# A minibinder on a bacterial ClpX-type ZB domain

The starting design is a 75-residue minibinder that rests mainly its third and fourth helices against a bacterial ClpX-type ZB domain-containing protein.

Target: MHDAGASGLAFFKCDFCRRPWSDDRPMVEGHRGSLICAGCLTVAYTRLALLNDPDTQRVERCALCLEPRDQPGYASPLDPSTVACLRCIKQSATVLHKDPDIDWSKPTSA

Starting binder: QLKISKVSKLSKEEAAKEMKKYFRIYLKASGKTGGLAVRIYRSFMAGYKDGASLKFLRFVLRIFLRQVYAFLASQ

On binder helix 4, F56, F59, V60 and I63 cover a hydrophobic patch formed by target L9, F12, W21, M27 and L35. Beside them, binder R58, R62 and R66 form salt bridges along an acidic rim of target E29, D99 and D101. Helix 3 meets the target's N-terminal segment at H2, F11 and F12.

All structures and binding changes here are a model's predictions, not experimental observations. Each trial edits the best design so far, called the parent.

## The hydrophobic patch and its rim

Trial 1 makes F59→Y, where the binder's phenylalanine lies against target F12, W21, M27 and L35. Predicted affinity is lower. Tyrosine loses L35 while keeping the rest, suggesting that its hydroxyl fits poorly in this nonpolar spot.

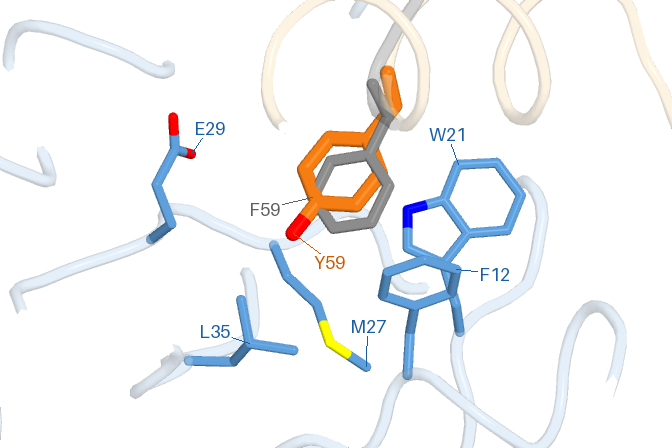
Binder F59→Y, with the old side chain gray, the new one orange, and target F12, W21, M27 and L35 blue. These views use one predicted model apiece and draw its polar contacts as dashes; the discussion ignores those that don't recur across predictions.

Trial 2, F56→P/I63→P, replaces a ring touching target G8, L9, F12 and W21 and an isoleucine touching F12 and E29. The pair is predicted to be severely damaging. The model cannot place the binder reliably, probably because prolines disrupt helix 4 and remove hydrophobic surface.

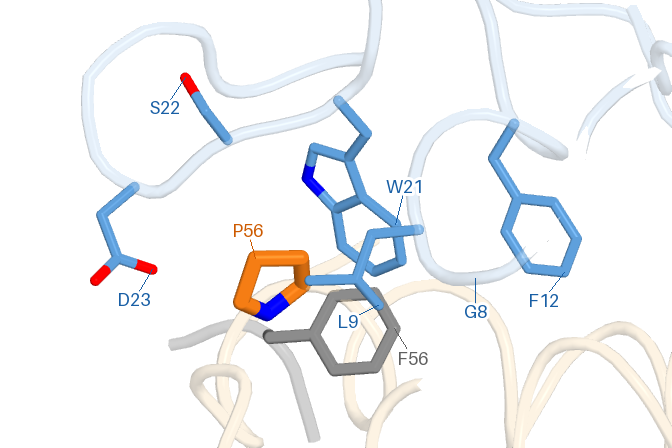
Binder F56→P with target G8, L9, F12 and W21.

In trial 3, S8→N changes a helix 1 serine resting on target P100. The edit is predicted to be tolerated, without a gain, so the parent stays. Asparagine only grazes target P100 and D101, as befits a peripheral position.

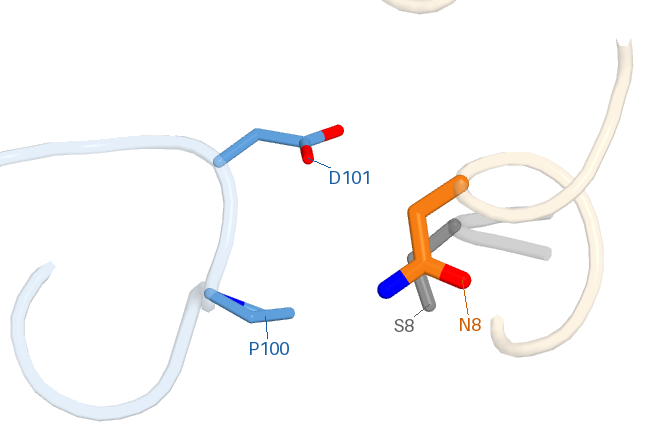
Binder S8→N with target P100 and D101.

Trial 4 makes S43→W/R58→K. The serine touches target F12, and the arginine pairs with target D101. The variant ranks lower, and no dependable bound arrangement emerges. Tryptophan may be too bulky, or lysine may reach the aspartate less well, but the effects cannot be separated.

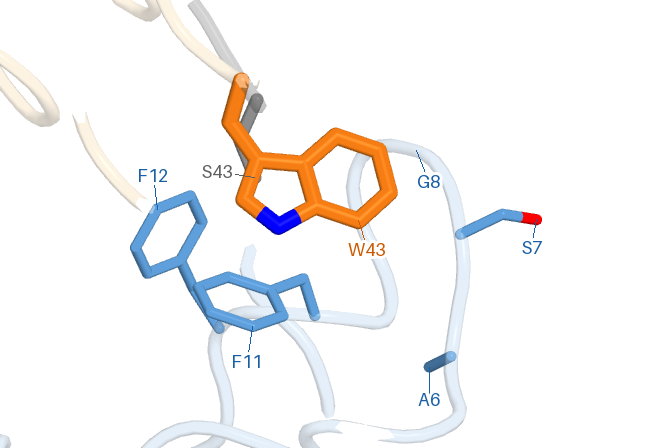
Binder S43→W with target S7, G8, F11 and F12.

Trial 5, I63→W, enlarges a side chain lying against target F12 and E29. This is predicted to diminish binding. Tryptophan adds contact with target G33 and L35 and a hydrogen bond to E29, while binder L36 leaves target H2. The large ring may shift the binder, so extra local contact need not mean a better fit.

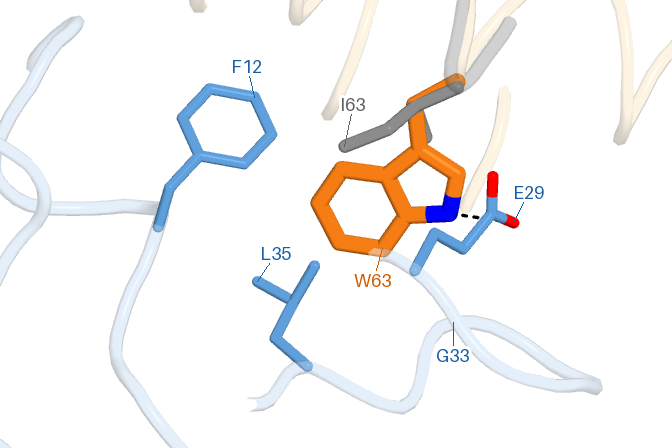
Binder I63→W with target F12, E29, G33 and L35.

Trial 6 makes R62→N at an arginine paired with target D99 and D101. Predicted affinity is essentially unchanged, and the parent is kept. Asparagine has no persistent target contact, so these salt bridges seem to add little, perhaps because water competes for the charges.

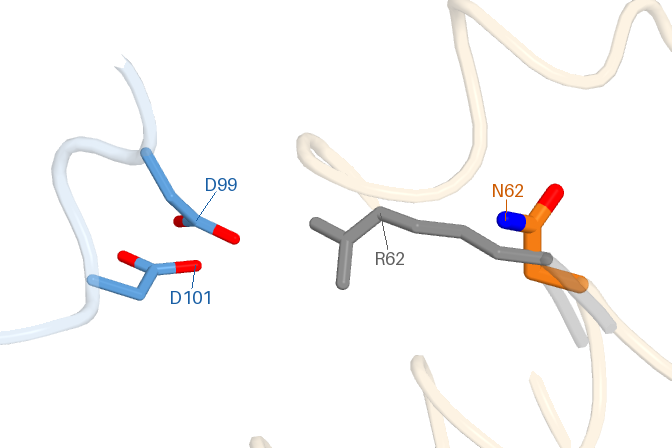
Binder R62→N with target D99 and D101.

In trial 7, V60→Y replaces a valine touching target F12. By the model, the variant is less likely to bind. Tyrosine contacts F12 and hydrogen-bonds to the target's G8 backbone, but binder S43 and F56 both lose F12. The new ring appears to crowd out its neighbours.

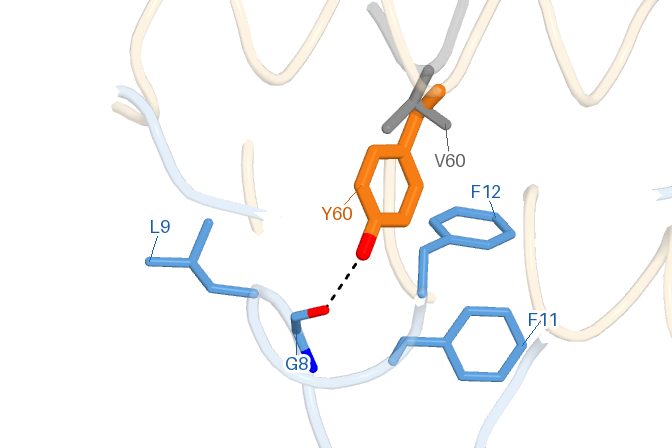
Binder V60→Y with target G8, L9, F11 and F12.

Trial 8, K55→R/V60→F, changes that valine along with a lysine touching target W21 and D101. It ranks lower. Arginine adds a hydrogen bond to the D101 backbone and phenylalanine sits on target F12, which binder S43 and F56 again lose. The repeated pattern suggests crowding at position 60, although neither edit is isolated.

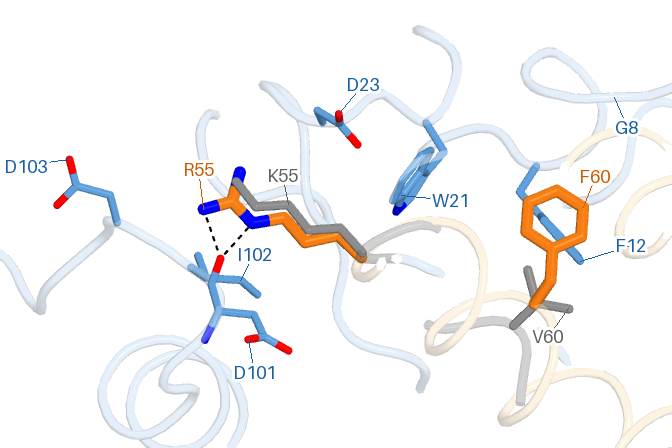
Binder K55→R/V60→F with target F12, W21 and D101.

## The target's N-terminal segment and the adjoining patch

Trial 9 makes S43→N, at the helix 3 serine touching target F12. The edit is predicted to boost binding greatly, and this variant becomes the parent. Asparagine lies against target S7, F11 and F12 and hydrogen-bonds to the G8 backbone. Its amide probably has the reach to anchor a loop that serine engages poorly.

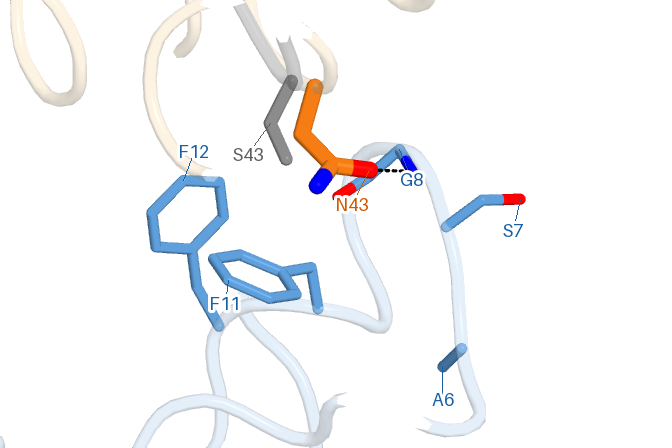
Binder S43→N with target S7, G8, F11 and F12.

Trial 10, N43→E/F56→Y, changes that asparagine and the ring touching target G8, L9, F12 and W21. Predicted affinity is lower. Glutamate keeps the G8 hydrogen bond but loses target S7, and tyrosine loses G8. Either a charge or a hydroxyl could be costly beside the target's aromatic rings.

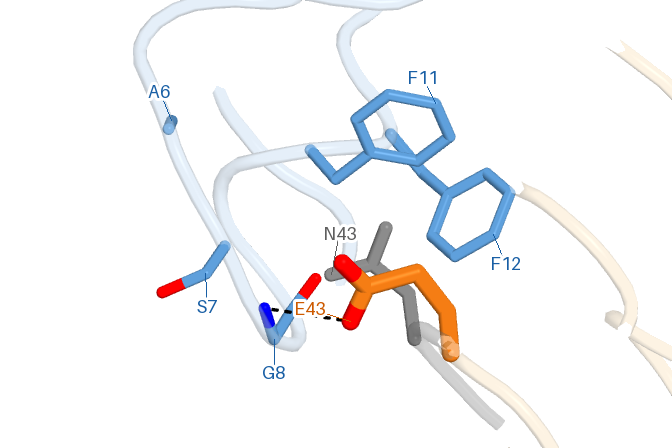
Binder N43→E with target S7, G8, F11 and F12.

Trial 11, L36→F/F56→Y, pairs the same tyrosine edit with a change to the leucine touching target H2. The variant ranks far lower. Binder F36 extends to target F11 and G33, and Y56 hydrogen-bonds to the target's G8 backbone, but binder N43 loses target S7 and F12. Together the edits may unsettle the asparagine's seat.

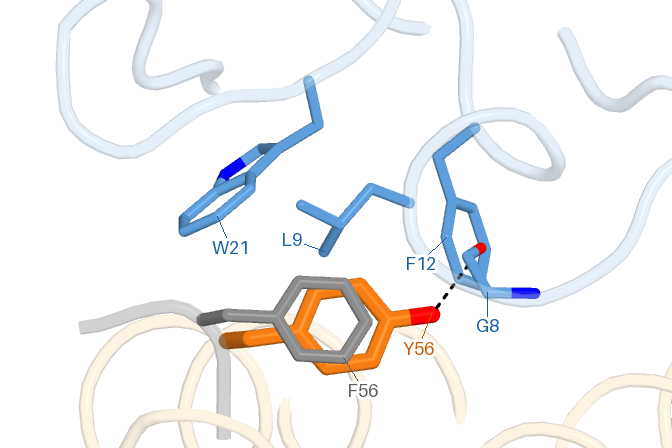
Binder F56→Y with target G8, L9, F12 and W21.

Trial 12 makes K55→D/V60→I, where the parent's lysine touches target W21 and its valine touches F12. By the model, binding is much less likely, and the binder's placement becomes uncertain. Aspartate may be repelled by target D23 and D101, though isoleucine's extra bulk could also contribute.

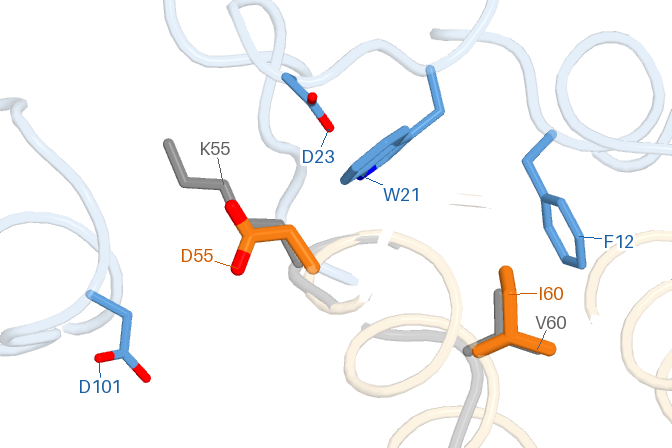
Binder K55→D/V60→I with target F12, W21, D23 and D101.

Trial 13 makes L36→F alone, at the leucine against target H2. It is predicted to diminish binding. The ring keeps H2 and adds target F11 and G33, so the contacts do not explain the decline. The steeper fall in trial 11 suggests that F56→Y carries a further cost there.

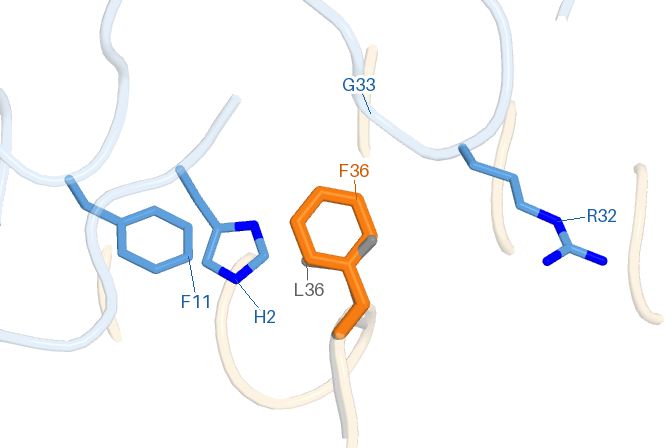
Binder L36→F with target H2, F11, R32 and G33.

## The pocket around target M27

In trial 14, F59→L replaces the ring lying against target F12, W21, M27 and L35. The edit is predicted to be damaging. Leucine keeps W21 and L35 and picks up target E29, but loses F12 and M27. It seems too small to span the pocket.

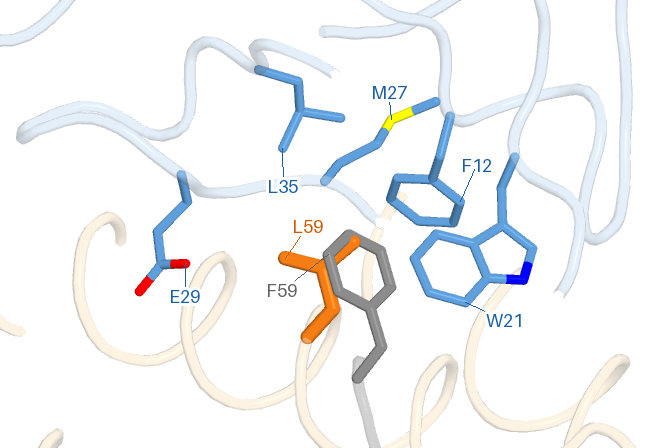
Binder F59→L with target F12, W21, M27, E29 and L35.

Trial 15, F59→W/Q67→A, changes the same ring and a glutamine that now only brushes target E29 and G33. The pair is predicted to be advantageous, and both edits pass into the parent. Tryptophan retains the phenylalanine's partners and hydrogen-bonds to the target's M27 backbone, while alanine makes no lasting contact. An indole that fills the pocket and donates a hydrogen bond is a plausible cause, but neither edit is tested alone.

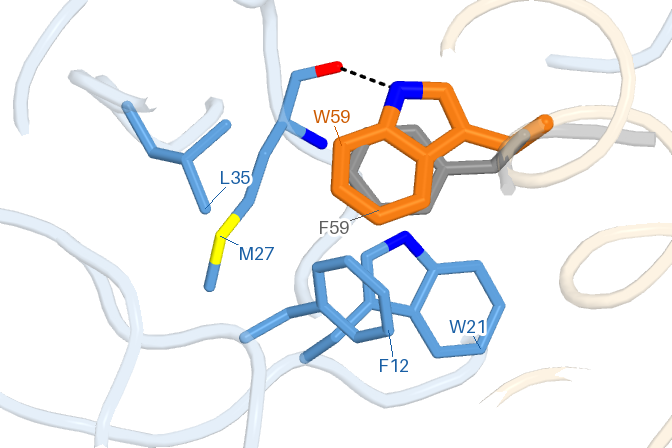
Binder F59→W with target F12, W21, M27 and L35.

## The loop around target G8

Trial 16, N43→S, restores serine where asparagine touches target S7, F11 and F12 and bonds to G8. Predicted affinity is lower. Serine touches G8, F11 and F12 but lacks the hydrogen bond and the S7 contact, supporting the idea that asparagine's reach matters.

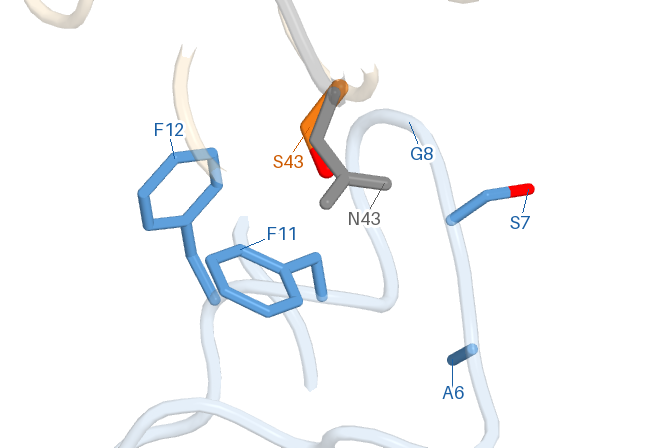
Binder N43→S with target S7, G8, F11 and F12.

Trial 17, R39→P/N43→E, replaces that asparagine and an arginine resting on target F11. The variant ranks lower. Both new residues keep their predecessors' contacts, although binder L36 loses target H2. Proline may distort helix 3, or glutamate may pay a penalty for partly burying its charge.

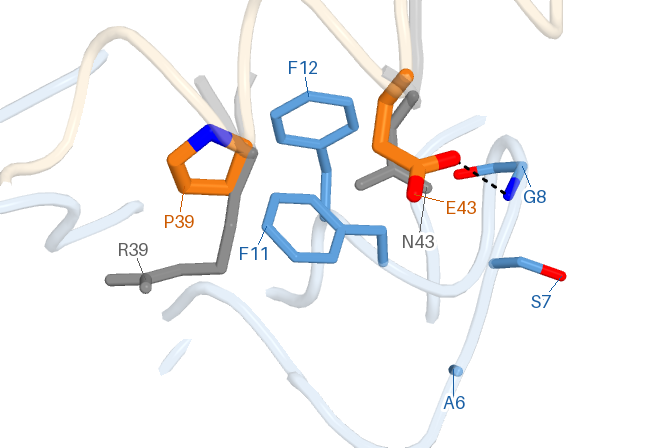
Binder R39→P/N43→E with target S7, G8, F11 and F12.

## What the target wants

The best design overall comes from trial 15. It carries S43→N/F59→W/Q67→A, ranks far higher than the start, and has a confidently modelled interface.

Final binder: QLKISKVSKLSKEEAAKEMKKYFRIYLKASGKTGGLAVRIYRNFMAGYKDGASLKFLRWVLRIFLRAVYAFLASQ

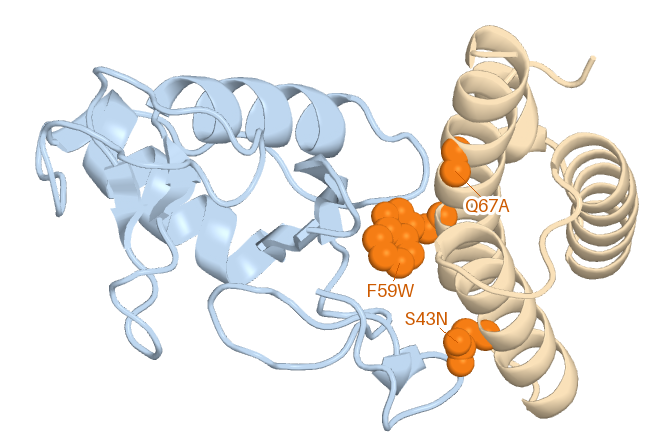
The final complex, with the target pale blue, the binder pale orange, and binder N43, W59 and A67 as orange spheres.

The predictions favor a hydrophobic face on helix 4 covering target F12, W21, M27 and L35. That means phenylalanine at binder position 56, a large aromatic at 59 (best as tryptophan, tested only alongside A67), and the more compact valine and isoleucine at 60 and 63. On helix 3, they favor leucine at 36 and, most clearly, asparagine at 43, whose neutral amide reaches the target's G8 backbone. Basic side chains at binder positions 55, 58 and 66 complement the acidic rim, though their individual worth is untested, and positions 8 and 62 tolerate asparagine.

The predictions disfavor aromatic rings at binder positions 36, 60 and 63, and tyrosine or leucine at 59. Less certainly, because the edits come in pairs, they also argue against prolines in the contacting helices, tyrosine at 56, tryptophan at 43, and negative charge at 43 or 55.